Side-chain replacements in a nanobody against abasic site processing protein

The starting design is a 125-residue nanobody (VHH), modelled with all three CDR loops and part of its framework against abasic site processing protein.

Target: MCNLYNITTNHEAMRRLFPKFGDVTNRFDPQLDVYPDYPAPVLRNLPDGEHELAHLRWGMPTPPIYVKGEADSGVTNIRNLTSPHWRRWQGVESRCVVPATSFSEYGQELDSKTKRKPLHWFALNEERPLFAFAGIWTTWKGVRKKKEGPVEVDIFGFLTTEPNAVVKPVHPKAMPVILRTTEEIDTWLRAPWDEAKDMQKPLPDADLIDLTPSNDNEEQTSLI

Starting design: QVQLVESGGGLVQAGGSLRLSCAASGSGLYLFILGWYRQAPGKQRELVAAINAFGLTAYADSVKGRFTISRGNAKNTVYLQMNSLSVEDTAVYYCAAGKFTELGGVSTSSDIDYWGQGTQVTVSS

Predicted complex (target, then binder):
């Protein structure tokens, strides 16, 4: 289950966006680590058919049967959009895409040297080009944290699928659904579910790498 | 079918400011790279600033720190805030839209597909 991802902007990524022009500077935040309930940039559909880049909090509503106490910490990863709880957000009006340059998964067993589950980082390649998660969003009224009290906020989560051969050794249950092209993103945001559901598949093994060295002593930020 | 319509040009004194707007319409446009180019008399058209669907921006060195590109949350509108203008900024400014196939890279497609009609900016000394 992915509960930490990163958006990093660097000169090489910007050069790839604008190859016809010389030195390019950007005004985007150079690095953003996103944790559960953090606000993050999301490109979402609006009810009127427009599109909007907005900051939404990471975590969809928990199925009521699993909510314990007065706070709902949220669900960051969603596997089955056809289930009774999730199908209410299956329509185009609840779709979004979540930009990222890398995502993390904890390994399953303690490292004998560090005595901690190793954190692995995955990206499309060593230059960490931009990609997007296939997501859903909604407006929500509820309590996320007891100290915060009741809120009305916009929230998101993203879909998972079976892991490919790169992720499976680290996290055998799931990986995020990754969209890489404007065509894939447009399909997710525009197409009816009968078509959009085919996007819910793992990235090919050859198109993802584990950035983490075989020695897992390094902190996540040192890998970037 | 993409249409781009610029506005906000005009005459301004050196050291002054202007804000250009570009209204964009067409299907799929929200995923395009949008930008501003300019052309002074007798010169080639050159990039000024660009922005993608996720808010990443790029600037020509000649305008870095003085110009800011931004994108409206809705309505596919792009703005260019131009501060500390000098006579060298005098040009026709064009809104432009470029399509690409890879979200995180432009190595597969980077050409400008659509141009606006342009808006004149004249900076007097």
């Amino acid at each position: 289950m992915c509960n930490l991802y990163n958006i990093t902007t660097n000169h090489e990524a910007m050069r790839r966006l604008f190859p016809k022009f010389g030195d390019v500077t950007n005004r985007f935040d150079p690095q953003l680590d996103v944790y559960p309930d953090y606000p993050a940039p999301v490109l979402r559909n609006l009810p009127d058919g427009e599109h909007e880049l907005a900051h939404l909090r990471w975590g969809m509503p928990t199925p009521p049967i699993y909510v314990k106490g007065e706070a709902d910490s949220g669900v960051t990863n969603i596997r089955n959009l056809t289930s009774p709880h999730w199908r209410r957000w299956q329509g185009v009006e609840s779709r979004c895409v979540v930009p990222a340059t890398s995502f993390s998964e904890y390994g399953q067993e303690l490292d004998s040297k560090t005595k901690r589950k190793p954190l692995h980082w995955f990206a499309l390649n060593e230059e960490r080009p931009l990609f997007a998660f296939a997501g859903i969003w909604t407006t929500w009224k509820g309590v996320r944290k007891k100290k915060e009290g009741p809120v009305e906020v916009d929230i998101f989560g993203f879909l998972t699928t079976e892991p490919n051969a790169v992720v499976k050794p680290v996290h055998p249950k799931a990986m995020p659904v990754i969209l890489r092209t404007t065509e894939e993103i447009d399909t997710w945001l525009r197409a009816p579910w009968d078509e959009a559901k085919d996007m819910q598949k793992p990235l090919p093994d050859a198109d993802l790498i584990d950035l983490t060295p075989s020695n897992d002593n390094e902190e996540q930020t040192s890998l970037i | 079918q993409v249409q781009l319509v610029e506005s906000g040009g005009g005459l301004v004194q050196a050291g002054g400011s202007l804000r250009l707007s570009c209204a964009a319409s067409g299907s799929g446009l929200y995923l395009f790279i949008l930008g501003w180019y300019r052309q002074a008399p007798g010169k080639q058209r050159e990039l000024v600033a660009a922005i993608n669907a996720f808010g990443l921006t790029a600037y020509a060195d000649s305008v870095k720190g003085r110009f800011t590109i931004s994108r409206g949350n809705a309505k596919n509108t792009v703005y260019l805030q131009m501060n500390s203008l000098s006579v060298e900024d005098t040009a026709v400014y064009y809104c432009a839209a470029g399509k690409f196939t890879e979200l995180g890279g432009v190595s597969t497609s980077s050409d400008i597909d659509y141009w606006g009609q342009g808006t004149q900016v004249t900076v007097s000394s």

Numbering is sequential along each chain, not by antibody convention. The binder's CDR1 meets the target helix bearing T182, I185, D186 and L189, while CDR2 reaches a hydrophobic patch at target L43, V97, P99 and L130. CDR3 spans target R16 to K20 and the surface around R180, and the framework covers target F21.

All structures and binding effects here are computed predictions, not measurements. Each round is compared with the parent sequence, meaning the best design so far, and every replacement is in the binder.

1. T57 in CDR2 grazes target M14, N26, R27 and F28, and T101 in CDR3 shares a backbone hydrogen bond with target T182. Does T57V/T101N retain, exceed or fall short of the parent sequence's predicted binding? Result: It falls short and is dropped. The variant cannot be placed reliably on the target, so contacts cannot show which replacement is responsible.

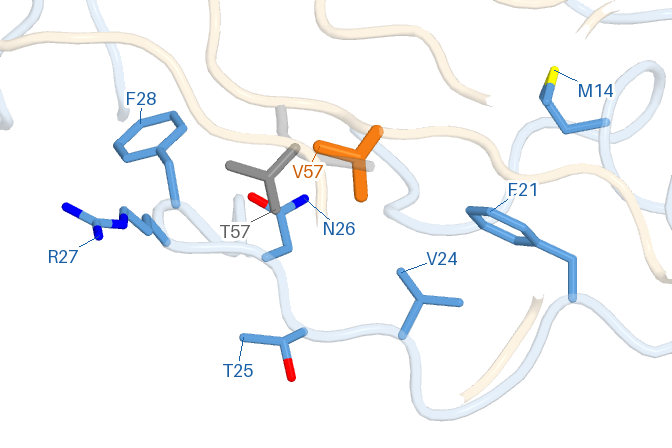
T57V is shown near target M14, N26, R27 and F28, with the old side chain gray, the new one orange and target residues blue. In every panel, a dashed line is a polar contact in that particular model; the text counts only contacts that most of the models share.

2. Y30 in CDR1 rests against target L43, H51 and L189 and hydrogen-bonds to D186. What is Y30W expected to do to binding? Result: It greatly impairs predicted binding, and Y30 stays. No dependable binding arrangement emerges. The larger indole may not fit the space that holds a single ring.

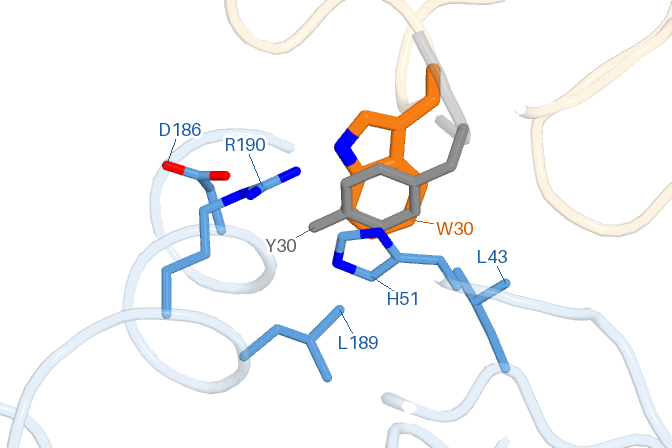
Y30W is shown with target L43, H51, D186 and L189.

3. V106 in CDR3 contacts target L17, F18 and P19, and its backbone pairs with that of target R16. Can V106L be regarded as beneficial for engaging the target? Result: No, it is predicted to be detrimental and is discarded. The variant's placement is uncertain, though leucine's extra length could crowd this close backbone approach.

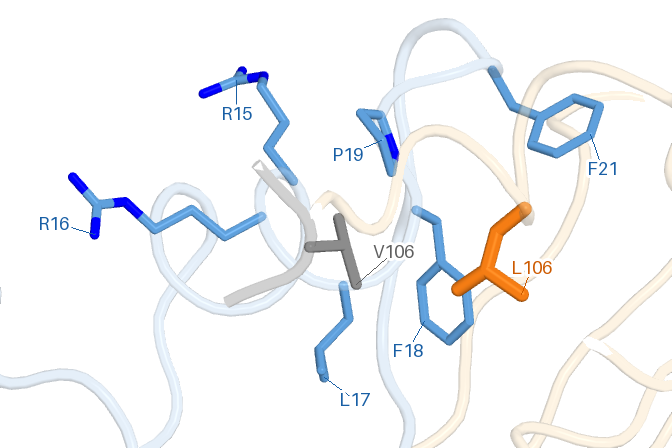
V106L, laid onto the parent sequence's pose, is shown with target R16, L17, F18 and P19.

4. Y59 in CDR2 brushes target V24 and T25, while G98 in CDR3 has no persistent target contact. Is predicted binding lower or higher after Y59W/G98L? Result: Higher, and both replacements carry forward. W59 skims the same residues plus target F28, and L98 stays off the target. Binder F100 gains contact with target L17, while binder L56 loses target T9. An indirect effect on CDR3 shape is possible, but this round cannot separate the two replacements.

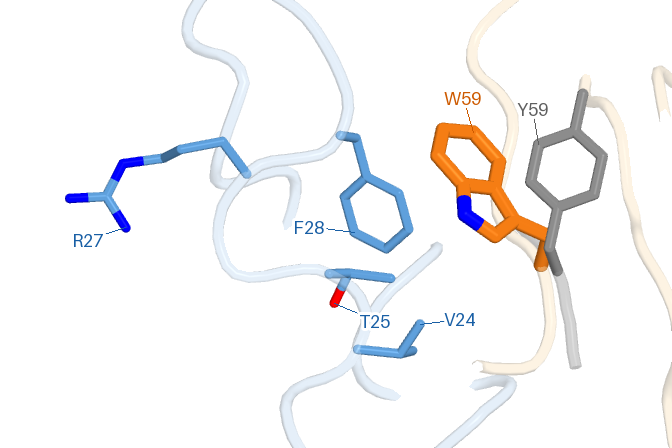
Y59W is shown with target V24, T25, R27 and F28.

5. In CDR2, A53 lightly touches target L43 and L53, and binder L56 just reaches target M14 and L130. Should A53L/L56F be considered a gain-of-binding variant? Result: Yes, it gains predicted binding and becomes the parent sequence. Binder L53 settles against target L43 and I185, and F56 against target I7, M14, P99 and L130, although binder L31 loses target I185. The larger nonpolar side chains probably fill this hydrophobic surface better, but neither can be credited alone.

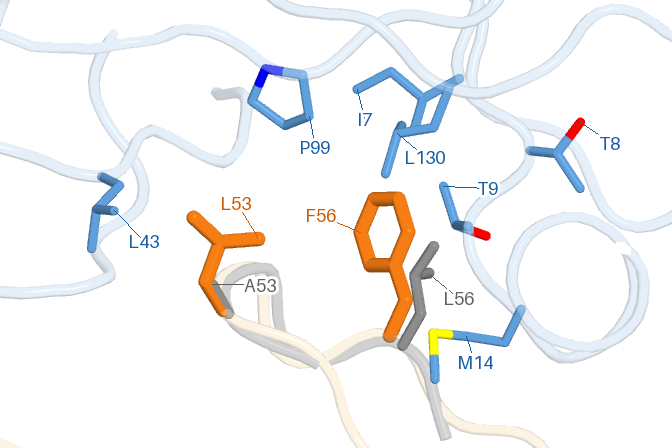
A53L/L56F is shown with target I7, M14, L43, P99 and L130.

6. L103 in CDR3 nestles among target L130, F131, R180 and I185, pairing backbones with R180. S110, in the same loop, has no stable contact. Would L103K/S110T make modelled binding worse or better? Result: Worse, so neither is kept. K103 only grazes target P129, and the binder shifts. Its K99 and F100 pick up contacts, but its Y30 loses the hydrogen bond to target D186, among other losses. A charge at a largely nonpolar site is the likelier cause.

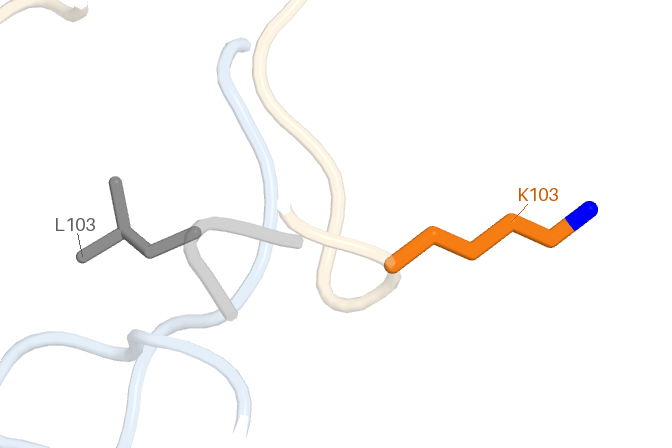
L103K is shown with the old binder laid onto the new pose and no target residue close enough to draw.

7. W59 in CDR2 now lies against target H11. Does the reversion W59Y retain, exceed or fall short of the parent sequence's predicted binding? Result: It roughly retains it, and W59 stays. Y59 makes a backbone hydrogen bond with target T25, while binder F56 loses target P99. Either ring seems acceptable, which suggests, without proving, that G98L mattered more in round 4.

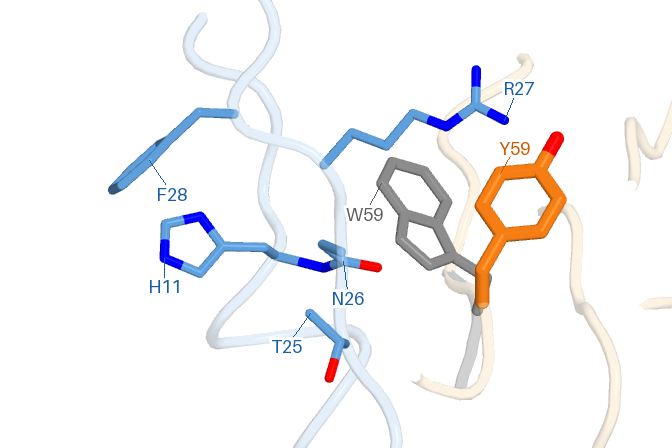
W59Y is shown with target H11, T25, R27 and F28.

8. L29 in CDR1 makes no lasting contact with the target. What is L29V expected to do to binding? Result: It enhances predicted binding and carries forward. V29 also stays off the target, but binder L31 and F54 gain target I185, and binder S110 gains target P19. Binder F56 and W59 lose target P99 and H11, respectively. Direct contact does not explain the gain; the smaller side chain may let CDR1 settle differently.

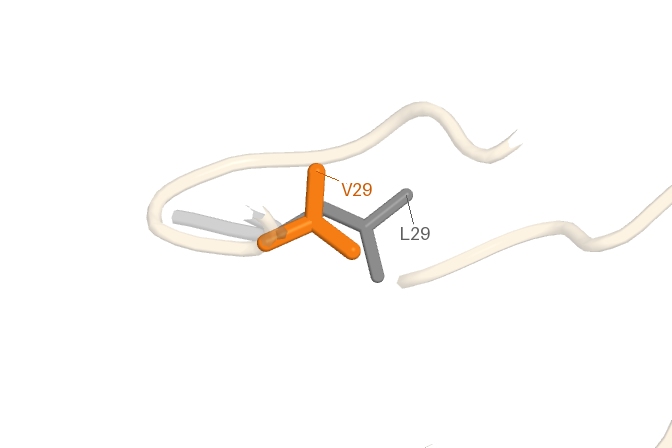
L29V is shown with no target residue near enough to draw.

9. S110 in CDR3 now touches target P19 and K20. Can S110T be regarded as beneficial for engaging the target? Result: No, it is predicted to be inconsequential, and S110 stays. T110 contacts target K20 and hydrogen-bonds to it through the binder backbone, while gains and losses elsewhere appear to balance. This tolerance points further toward L103K as the problem in round 6.

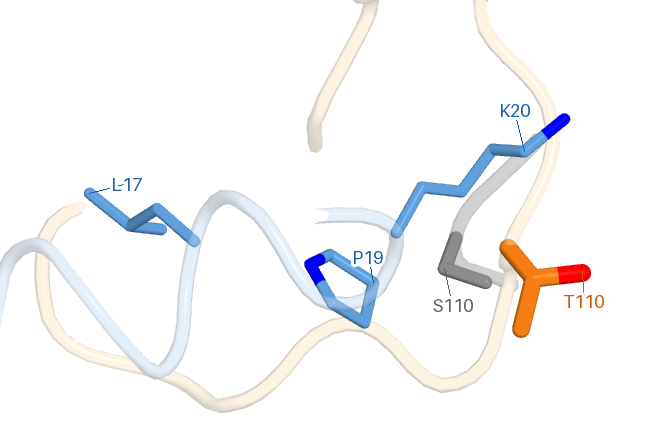
S110T is shown with target L17, P19 and K20.

10. Binder L53 in CDR2 sits against target L43 and I185. Is predicted binding lower or higher after L53I? Result: Lower, so leucine stays. I53 only skims those residues, and the binder moves. Its K99 gains a salt bridge to target E183, but its Y30, F54 and F56 each lose packing. Isoleucine branches nearer the backbone and probably fills this site less well, despite similar hydrophobicity.

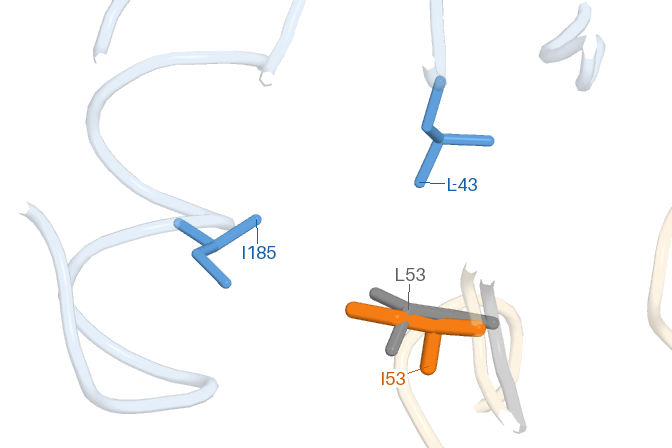
L53I is shown with target L43 and I185.

11. Y30 in CDR1 still contacts target L43, H51 and L189 and hydrogen-bonds to D186. Should Y30K be considered a gain-of-binding variant? Result: No, it loses predicted binding and is dropped. K30 keeps only target H51, hydrogen-bonding to its backbone. The binder repositions and makes some new contacts, but target T182 loses its packing with binder L31 and its backbone pairing with binder T101. A flexible, charged chain seems a poor substitute for a ring between leucines.

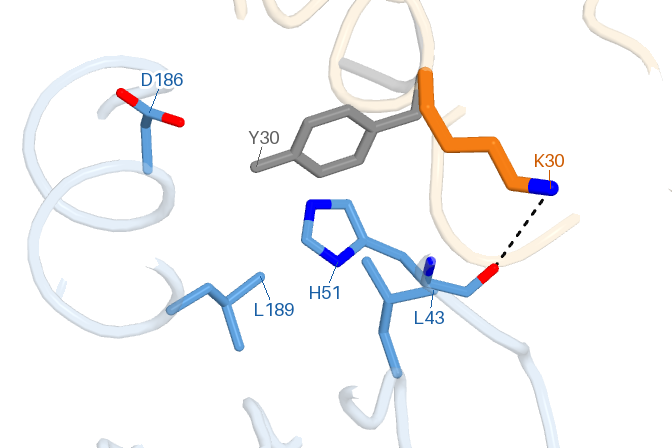
Y30K is shown with target L43, H51, D186 and L189.

12. W59 in CDR2 now pairs backbones with target T25, and I112 in CDR3 has no regular target contact. Would W59Y/I112V make modelled binding worse or better? Result: Neither, and the parent sequence stands. Y59 keeps the backbone bond, which needs no particular ring, and V112 remains off the target. Losses elsewhere, including the salt bridge from binder D111 to target K20, apparently cost little.

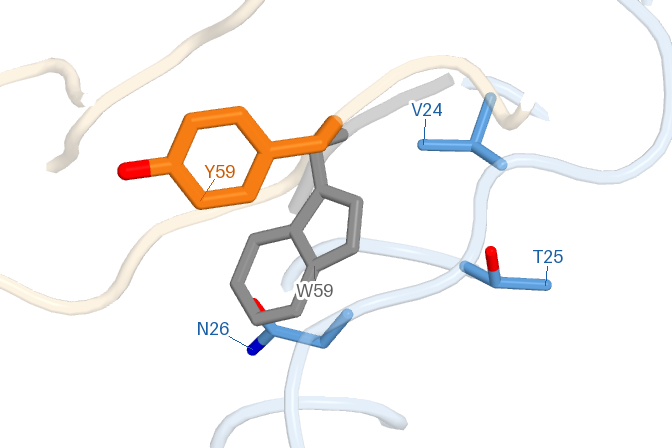
W59Y is shown with target V24, T25 and N26.

13. F100 in CDR3 leans on target T182 and hydrogen-bonds to it through the binder backbone. Does F100I retain, exceed or fall short of the parent sequence's predicted binding? Result: It exceeds it and carries forward. I100 keeps both interactions and adds target L17, although binder L53 and F54 lose target I185. A compact, branched hydrophobic chain may fit better between these two target helices.

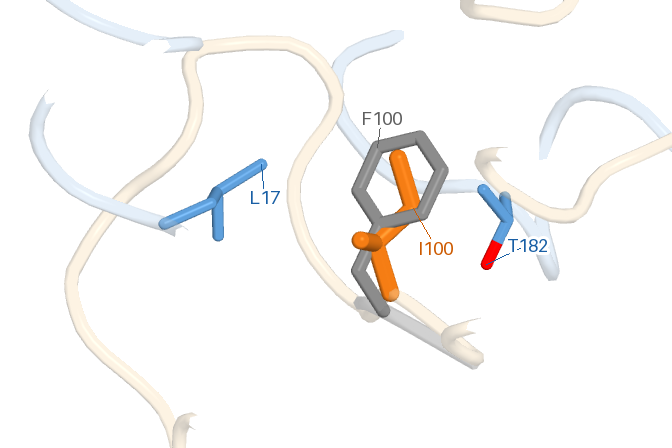
F100I is shown with target L17 and T182.

14. Binder I51 in CDR2 has no sustained target contact, and G105 in CDR3 brushes target A13, R16 and L17. What is I51V/G105Y expected to do to binding? Result: It leaves predicted binding essentially unchanged, and neither replacement is kept. V51 stays off the target, while Y105 meets target R16 and P129 and hydrogen-bonds to N125. Losses elsewhere, including binder L53 against target L43, may offset these additions.

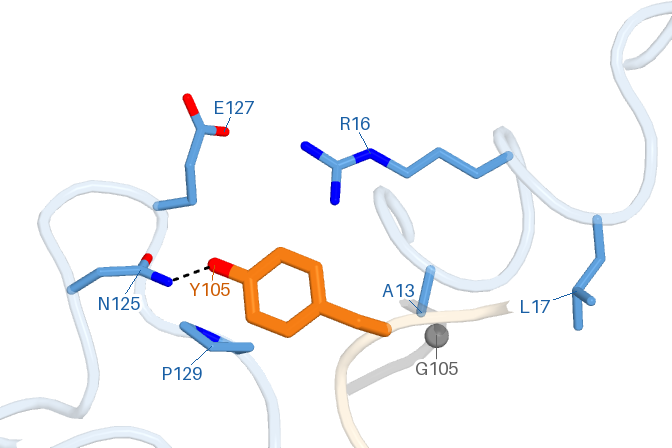
G105Y is shown with target R16, L17, N125 and P129.

15. I33 in CDR1 and I100 in CDR3 both contact target L17, and I100 also engages target T182. Can I33Y/I100T be regarded as beneficial for engaging the target? Result: No, it is predicted to be detrimental, and both isoleucines stay. Y33 spreads across target M14, L17 and F18, but T100 holds no stable contact. Smaller, polar threonine may give up useful packing, though crowding by tyrosine cannot be excluded.

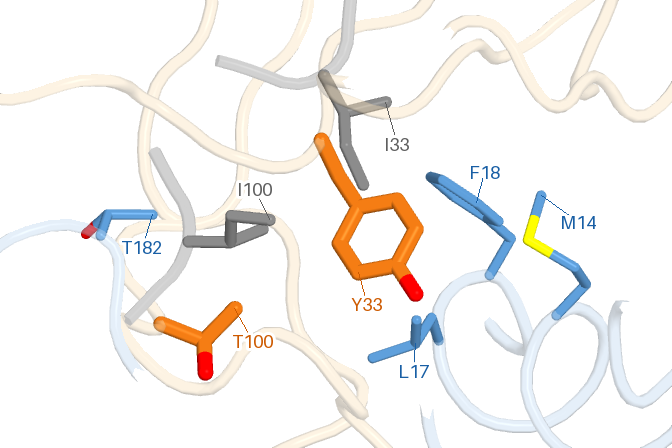
I33Y/I100T is shown with target M14, L17, F18 and T182.

16. Y30 in CDR1 lies among target L43, H51 and L189, with its hydrogen bond to D186 intact. Is predicted binding lower or higher after Y30F? Result: Neither; it is essentially the same, and Y30 stays. F30 preserves the packing without the hydrogen bond. Alongside the tryptophan and lysine variants, this suggests that a six-membered aromatic ring matters more than the hydroxyl.

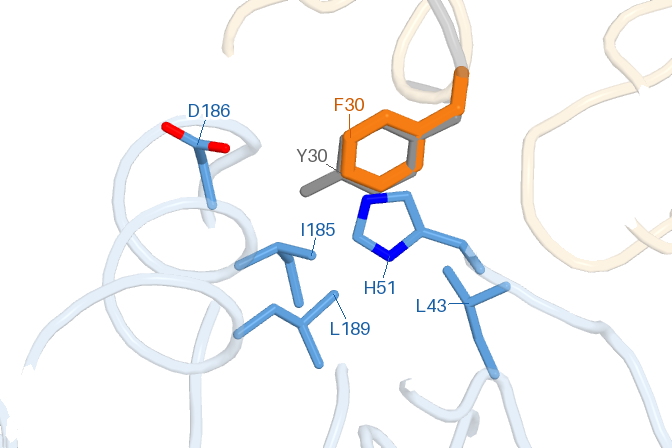
Y30F is shown with target L43, H51, D186 and L189.

The best design of the series is the round 13 variant, which carries L29V/A53L/L56F/Y59W/G98L/F100I. Its predicted binding ranks far above that of the starting design, and its interface is modelled with confidence.

Final design: QVQLVESGGGLVQAGGSLRLSCAASGSGVYLFILGWYRQAPGKQRELVAAINLFGFTAWADSVKGRFTISRGNAKNTVYLQMNSLSVEDTAVYYCAALKITELGGVSTSSDIDYWGQGTQVTVSS

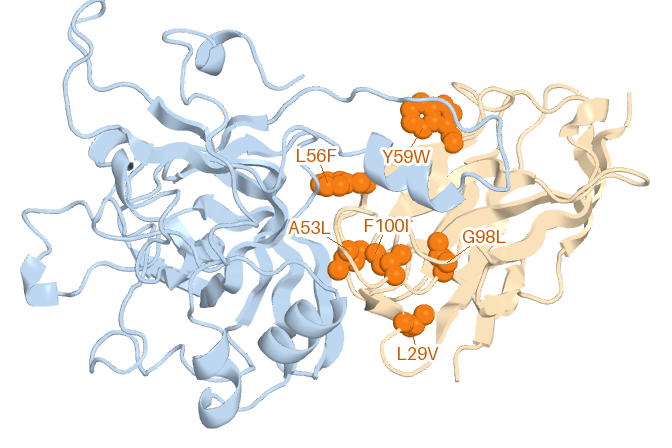
The whole final complex is shown with the target pale blue, the binder pale orange and the side chains that differ from the start as orange spheres.

Against this target, the predictions favor closely fitted hydrophobic side chains. Binder position 30 suits tyrosine or phenylalanine against target L43, H51 and L189. In CDR2, leucine at 53 and phenylalanines at 54 and 56 together cover target I7, L43, V97, P99 and L130, although position 54 is never varied. In CDR3, isoleucine at 100 bridges target L17 and T182, and leucine at 103 lies against target L130, F131 and I185. Backbone hydrogen bonds to target T25, L130, R180 and T182 accompany this packing.

Away from direct contact, the predictions favor valine at binder position 29 and possibly leucine at 98. Position 59 accepts tyrosine or tryptophan, and 110 serine or threonine. They disfavor lysine at 30 and probably 103, extra bulk as in Y30W and V106L, isoleucine at 53, and the pairs T57V/T101N and I33Y/I100T. Added contacts at one position do not ensure better predicted binding, so each replacement is best judged across the whole interface.